# Side-chain chemistry of a minibinder against translationally-controlled tumor protein

A binder at this site must cover aromatic and aliphatic side chains interspersed with acidic ones, on a surface built partly from helix and partly from loops. The target is the translationally-controlled tumor protein homolog from Eurotatoria. All structures and binding outcomes here are computed predictions, with no assay behind them.

Target sequence: MKLFLDIFTGDELCSDSYPIKLVDDVYYEVEGKNISQSNDIDDSLIGGNKAPEGSEAASEEGGVSSSTVTGINVVMTHKLEETPFDKASFKDWLKTYSKKLKEHLQENAPDRVQPFTAGMTKLAKDILSKFDEYRFYLGESMNIDGMVVLQYYREDGLTPIFIYFKDGVREEKY

Starting binder: QTREEKERKLTLNQLIRHSRNAREDAEEEGASEEEQERRFLRAFDSIYNLFTRFLGRPAYSYEEALELVREAM

The predicted pose of the binder on its target:
């Protein structure tokens, strides 16, 4: 299994355990799913959406009597923390982050500078045109100097899609 | 970290970043110190209200948050 770590903060943001699609050579779309979990709650896989444990297993009518935790698998597994943005604060973050990432690429992967610049310009325009459709997450450290992961729902209204900037993560074998 | 500690950290980090950048942008544009302060406070108020709505309660009192942000600048 490969982990995707934030190159600036070291936070674990994702893994290869999900359907992943590379778009415009600049971002990954990671397909999550809404989950409901009961009886066997793994605290290492479930973050801030964890329901209180400790309900007695008392249901005898065929229902589950233990605590049930609901959420999005990607968020729960990698302990992503939702943070709000308005359009102005998001533009501000993106300007700073893009500049820092571009400078990193100029020093460490100059061949990535052109595709990064072109793809991020297009992606930024698309995000801002549909801004209200997005939710925003930080890694577990809540460090705003790292990546902001975006999430929207596919047109079915049920499938959460997460956007990770390709050049902002590095792979690490588990 | 407790949930409350995470919420306070999240709020403060965003307040600092957006408020500082608003003031710095105004300075780079050659704005007066009075205009720099006005843009700082506008950005601060925007984020403070955004997070209060997001959390359903303020993570800090207004005055406490403002003091912490000014100290971080």
């Amino acid at each position: 299994m490969k982990l995707f770590l934030d190159i600036f903060t070291g936070d674990e943001l994702c893994s290869d355990s999900y359907p992943i699609k590379l778009v415009d050579d600049v971002y990954y779309e990671v397909e999550g799913k809404n989950i409901s979990q009961s009886n066997d709650i793994d605290d290492s896989l479930i973050g801030g959406n964890k329901a209180p444990e400790g309900s007695e297993a008392a249901s005898e009518e065929g229902g589950v009597s233990s605590s049930t935790v609901t959420g999005i698998n990607v968020v729960m597994t990698h302990k992503l923390e939702e943070t709000p943005f308005d359009k102005a604060s998001f533009k501000d973050w993106l300007k700073t982050y893009s500049k820092k990432l571009k400078e990193h690429l100029q020093e460490n992967a100059p061949d990535r500078v052109q595709p990064f610049t072109a793809g991020m310009t297009k992606l930024a325009k698309d995000i801002l045109s549909k801004f209200d459709e997005y939710r925003f997450y930080l890694g577990e450290s809540m460090n705003i100097d790292g990546m902001v992961v975006l999430q929207y729902y596919r047109e079915d209204g049920l499938t959460p899609i997460f956007i990770y900037f390709k050049d902002g993560v590095r792979e690490e074998k588990y | 970290q407790t949930r409350e500690e995470k919420e306070r950290k999240l709020t403060l980090n965003q307040l600092i970043r957006h408020s500082r950048n608003a003031r710095e942008d105004a300075e780079e544009e050659g704005a007066s110190e009075e205009e720099q302060e006005r843009r700082f406070l506008r950005a601060f108020d925007s984020i403070y209200n955004l997070f209060t709505r997001f959390l359903g309660r303020p993570a800090y009192s207004y005055e406490e948050a403002l003091e912490l942000v000014r100290e971080a600048m």

The binder has 73 residues, and every residue numbered above that belongs to the target. Binder helix 1 runs past the target loop around Ile144 and the target helix bearing Asp92 and Trp93, while helix 2 covers the loop around Pro84. Each mutant is made from, and compared with, the best design so far, called the reference.

## Leu50 to Phe and Phe54 to Asn

This mutant is predicted to bind the target far worse. In helix 2, Phe50 keeps leucine's contacts with target Pro84 and Phe85 and adds Asp86, while the smaller, polar Asn54 holds Pro84 but loses Glu82. Binder Phe51 also leaves Pro84. Packing over this loop seems disturbed, though either mutation could be responsible.

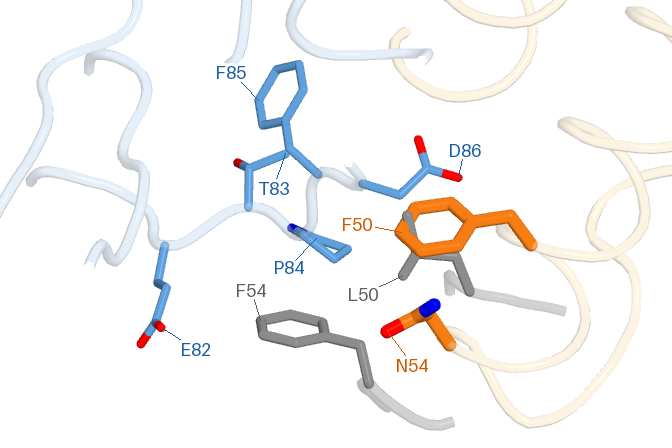
Leu50 to Phe and Phe54 to Asn, with old side chains in gray, new ones in orange and target Glu82 through Asp86 in blue. Each close-up shows one of several predicted models, with close polar atoms joined by dashes; only those that persist from model to model count as bonds in the text.

## Lys9 to Tyr and Leu50 to Pro

The pair appears to impair modelled binding severely. Tyr9, in helix 1, loses lysine's hydrogen bond to the backbone of target Ser141. Pro50 only grazes Pro84, where leucine rests against both Pro84 and Phe85. Proline also lacks a backbone amide hydrogen and may destabilize helix 2.

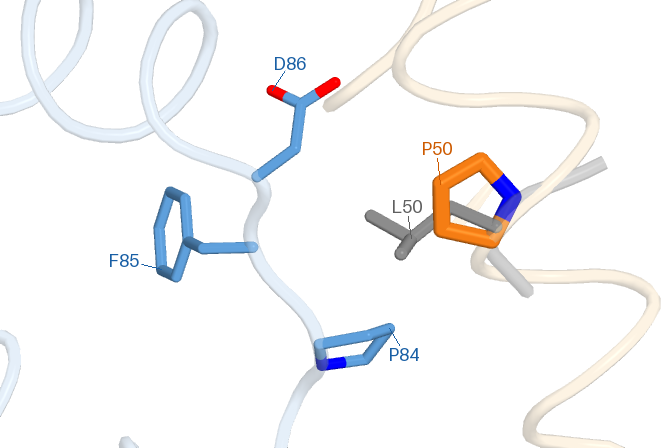
Leu50 to Pro beside target Pro84, Phe85 and Asp86.

## Gln14 to Tyr

The model says this mutation strengthens the interface, and the mutant becomes the reference. Tyr14, in helix 1, retains glutamine's packing against target Phe85 and Ile144 and adds a hydrogen bond to Thr83. An aromatic ring plausibly suits those hydrophobic neighbors better than an amide does, and the new bond may also contribute.

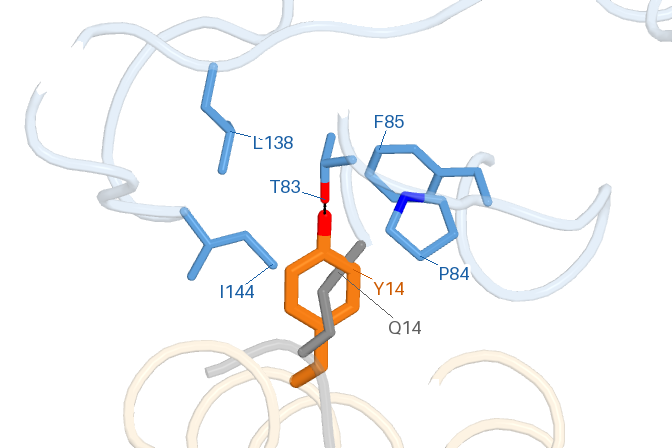
Gln14 to Tyr among target Thr83, Phe85, Leu138 and Ile144.

## Tyr14 to Leu and Ser46 to His

These mutations are predicted to lower affinity sharply. Leu14 reaches only target Ile144, giving up Phe85 and the bond to Thr83. His46, in helix 2, preserves serine's hydrogen bond to target Asp86 and adds packing there. The losses point toward position 14, although the mutations are not separated.

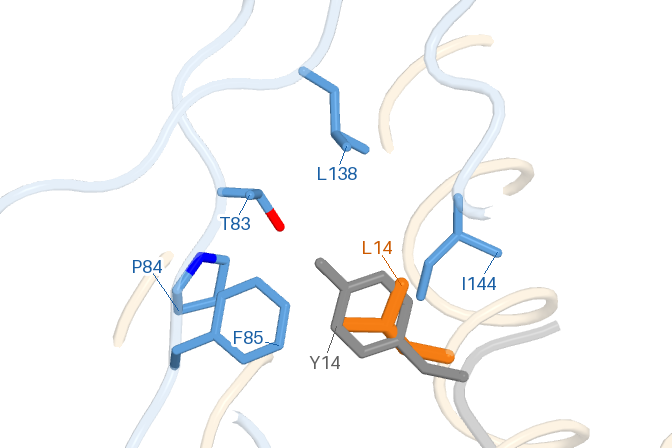
Tyr14 to Leu with target Thr83, Phe85 and Ile144.

## Arg3 to Lys and His18 to Tyr

According to the prediction, this mutant binds worse than the reference. Lys3, near the start of helix 1, keeps the positive charge but loses the salt bridge to target Glu81. Farther along that helix, Tyr18 still lies against target Ser89 and Asp92 but lacks histidine's hydrogen bond to Asp92. Either lost polar contact could matter.

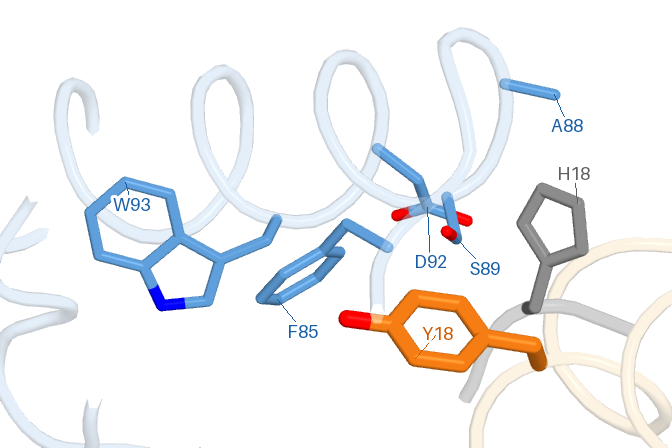
His18 to Tyr near target Ser89, Asp92 and Trp93.

## Tyr14 to Asp and Ile47 to Tyr

One would expect this mutant to bind much more weakly than the reference. Asp14 keeps a hydrogen bond to target Thr83 but loses Phe85 and Ile144, and placing a carboxylate by those hydrophobic residues is probably costly. In helix 2, Tyr47 makes fuller contact with target Ser89 than isoleucine does, without rescuing the pair.

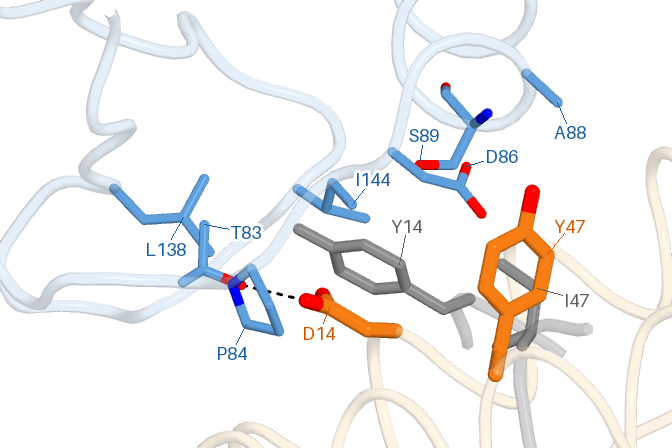
Tyr14 to Asp and Ile47 to Tyr with target Thr83, Ser89 and Ile144.

## Leu50 to Arg

The Arg50 mutant probably binds far worse, by the model's estimate. Arginine retains the contacts with target Pro84 and Phe85, adds Asp86 and hydrogen-bonds to the Phe85 backbone, while binder Phe54 loses Thr83. These contacts do not explain so large a drop. One possibility is the cost of stripping water from a charged group at a position that otherwise holds leucine.

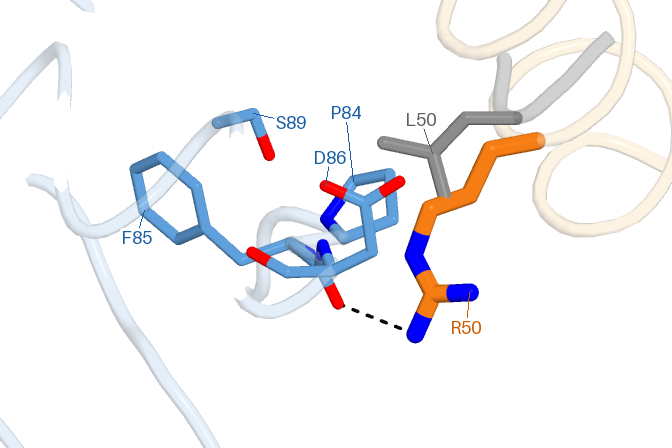
Leu50 to Arg beside target Pro84, Phe85, Asp86 and Ser89.

## His18 to Lys

This mutation appears to impair predicted binding greatly. Lys18 forms a salt bridge with target Asp92, replacing histidine's hydrogen bond to it and its packing against Ser89 and Asp92. Binder Asn21 also loses its hold on Asp92. A flexible charge pair seems a poor substitute for this close-fitting polar network.

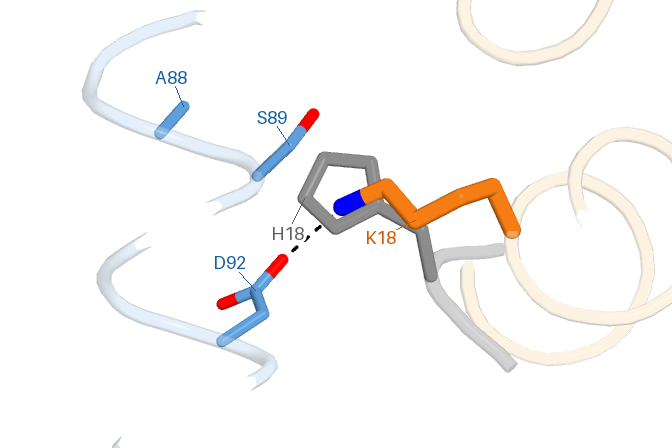
His18 to Lys with target Ala88, Ser89 and Asp92.

## Arg17 to Tyr and Leu50 to Ile

Together these mutations are predicted to roughly preserve affinity, and neither is carried forward from this mutant. Tyr17, in helix 1, trades a salt bridge with target Asp145 for packing against Trp93 and Thr96, while keeping Ile144. Ile50 stays on target Pro84 but exchanges Phe85 for Asp86. Both may be neutral, or their effects may cancel.

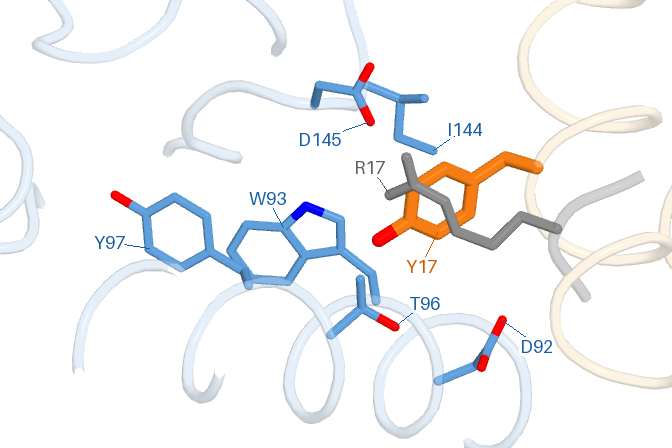
Arg17 to Tyr among target Trp93, Thr96, Ile144 and Asp145.

## Asn13 to Gln and Arg17 to Tyr

According to the prediction, this mutant binds better than the reference, which it replaces. In helix 1, Asn13 hardly reaches target Ile144. Glutamine, one methylene longer, hydrogen-bonds to the backbone of Met142 and Ile144 and lies against Asn143 and Ile144. Tyr17 again covers Trp93, Thr96 and Ile144. The gain could come from Gln13, from a benefit of Tyr17 that Ile50 masks in the previous mutant, or from both.

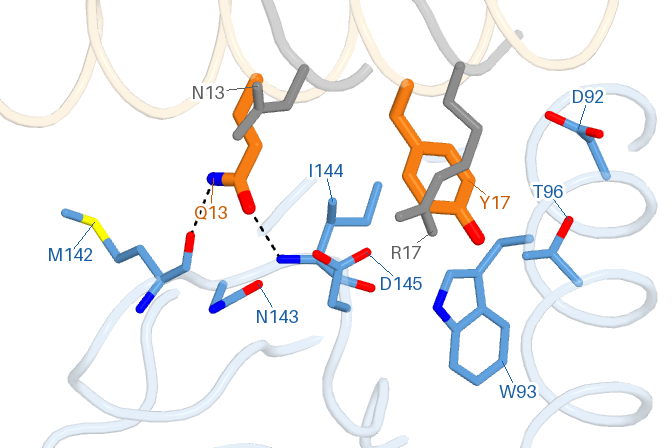
Asn13 to Gln and Arg17 to Tyr with target Trp93, Thr96 and Met142 through Asp145.

## Tyr17 to Arg and Asn21 to Gln

One would expect weaker binding from this mutant. Arg17 recovers the salt bridge to target Asp145 but gives up Trp93, Thr96 and Ile144. One helical turn away, Gln21 still touches target Asp92 but loses asparagine's hydrogen bonds to Asp92 and Thr96. The restored charge pair apparently cannot offset the combined losses.

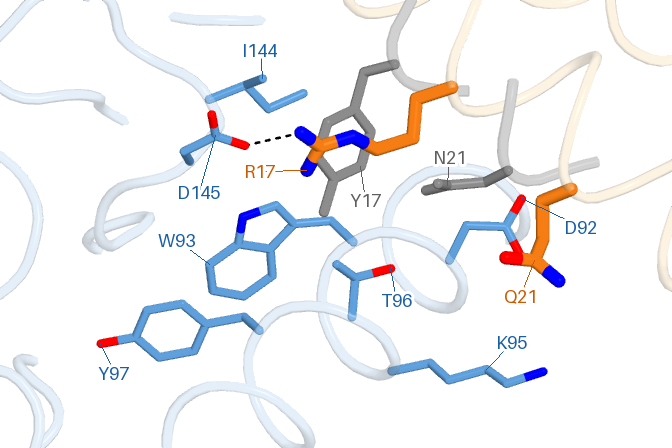
Tyr17 to Arg and Asn21 to Gln with target Asp92, Trp93, Thr96 and Asp145.

## Lys9 to Glu, Tyr14 to Leu, Leu50 to Phe and Phe54 to Tyr

This mutant is computed to bind far worse. Glu9 loses the bond to the target Ser141 backbone, and Leu14 keeps Ile144 while abandoning Thr83, Phe85 and Leu138. Phe50 adds target Asp86, but Tyr54 retains only Pro84. No single cause is isolated, though Leu14 and Phe50 each also occur in an earlier mutant with a large predicted loss.

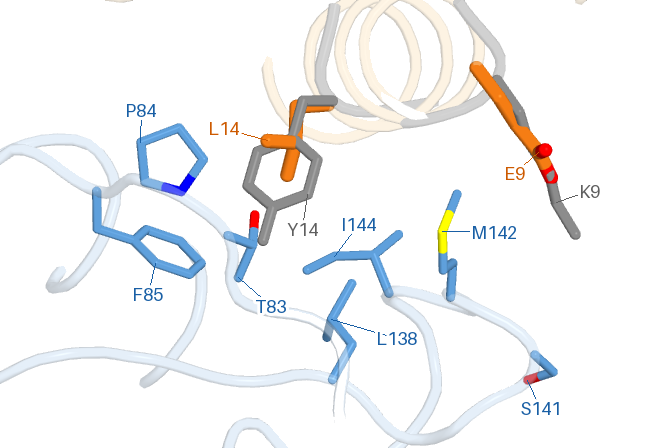
Tyr14 to Leu and Lys9 to Glu with target Phe85, Leu138, Ser141, Met142 and Ile144.

## Arg3 to Asn

This mutation appears to have little effect on predicted binding, and the reference stands. Asn3 loses the salt bridge to target Glu81 and finds no lasting contact in its place. That bridge seems dispensable, perhaps because binder Lys6 also pairs with Glu81. By inference, Tyr18 is the likelier cause of the earlier loss with Lys3 and Tyr18.

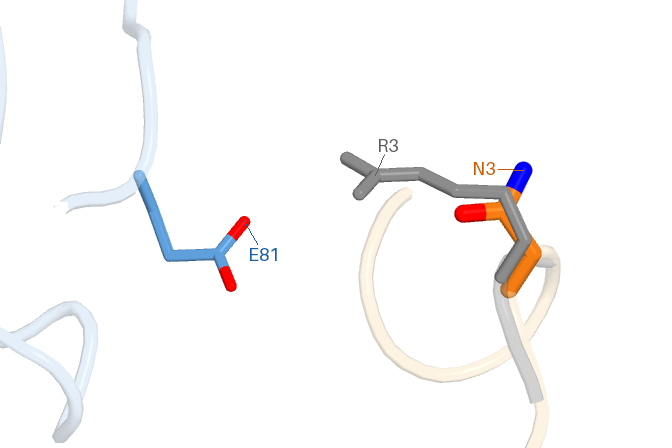
Arg3 to Asn near target Glu81.

## Phe54 to Trp

The model says this mutation leaves the interface about as strong, so the reference is unchanged. Trp54 rests on target Glu82 and Pro84 as phenylalanine does, but no longer meets Thr83. There seems to be room for the larger ring, with no clear benefit.

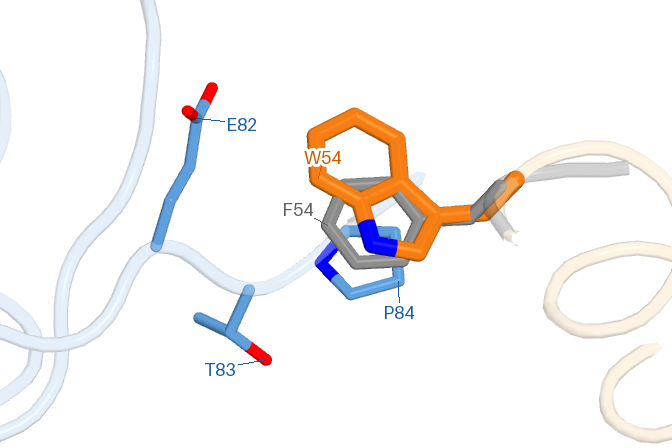
Phe54 to Trp beside target Glu82, Thr83 and Pro84.

## Glu7 to Asp, Tyr14 to Phe, Arg53 to Glu and Phe54 to Trp

This combination is predicted to enhance affinity and becomes the reference. Phe14 loses the hydrogen bond to target Thr83 but keeps the packing against Thr83, Phe85, Leu138 and Ile144, suggesting that the hydroxyl is unnecessary. Trp54 again covers Glu82 and Pro84, and binder Leu10 regains target Met142. Neither position 7 in helix 1 nor position 53 in helix 2 engages the target steadily, before or after. The contacts do not clearly explain the gain, and no one mutation can be credited.

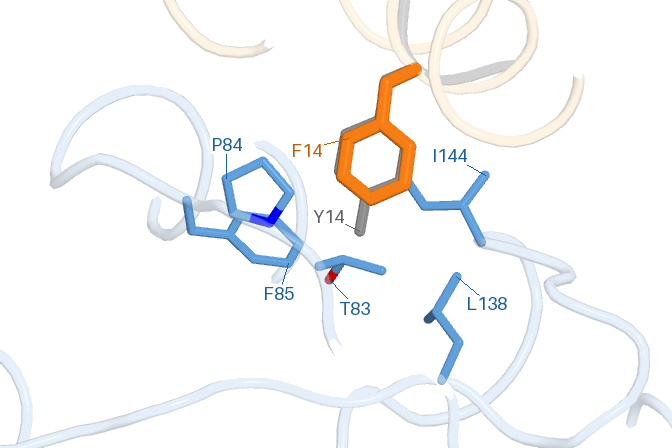
Tyr14 to Phe among target Thr83, Phe85, Leu138 and Ile144.

## The resulting design

The last mutant is the best overall, with a confidently modelled interface and far better predicted binding than the starting binder. It carries Glu7 to Asp, Asn13 to Gln, Gln14 to Phe, Arg17 to Tyr, Arg53 to Glu and Phe54 to Trp.

Final binder: QTREEKDRKLTLQFLIYHSRNAREDAEEEGASEEEQERRFLRAFDSIYNLFTEWLGRPAYSYEEALELVREAM

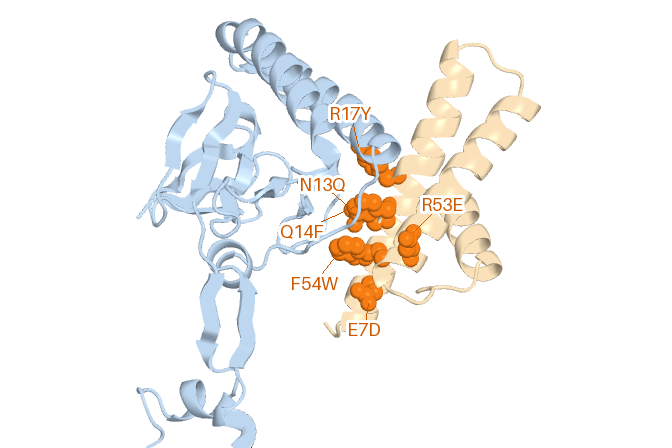
The final complex, with the target in pale blue, the binder in pale orange and side chains that differ from the start as orange spheres.

## What this target wants from a binder

The predictions favor an aromatic center on binder helix 1. Position 14 takes Phe or Tyr against target Phe85, Leu138 and Ile144, whereas every mutant with Leu or Asp there fares much worse, always alongside other mutations. Tyr17 against target Trp93 and Thr96 is favored together with Gln13, which reaches the backbone of the Ile144 loop. Around target Asp92, the preference is for the compact hydrogen-bonding side chains of His18 and Asn21.

On helix 2, the predictions favor Leu50 over target Pro84 and Phe85, with Ile possibly tolerated, and Phe or Trp at position 54. They argue against Arg50 and, less directly, Pro50 and Phe50. They also discourage trading close packing for a salt bridge, as Lys18 does, even on a surface with this many acidic residues.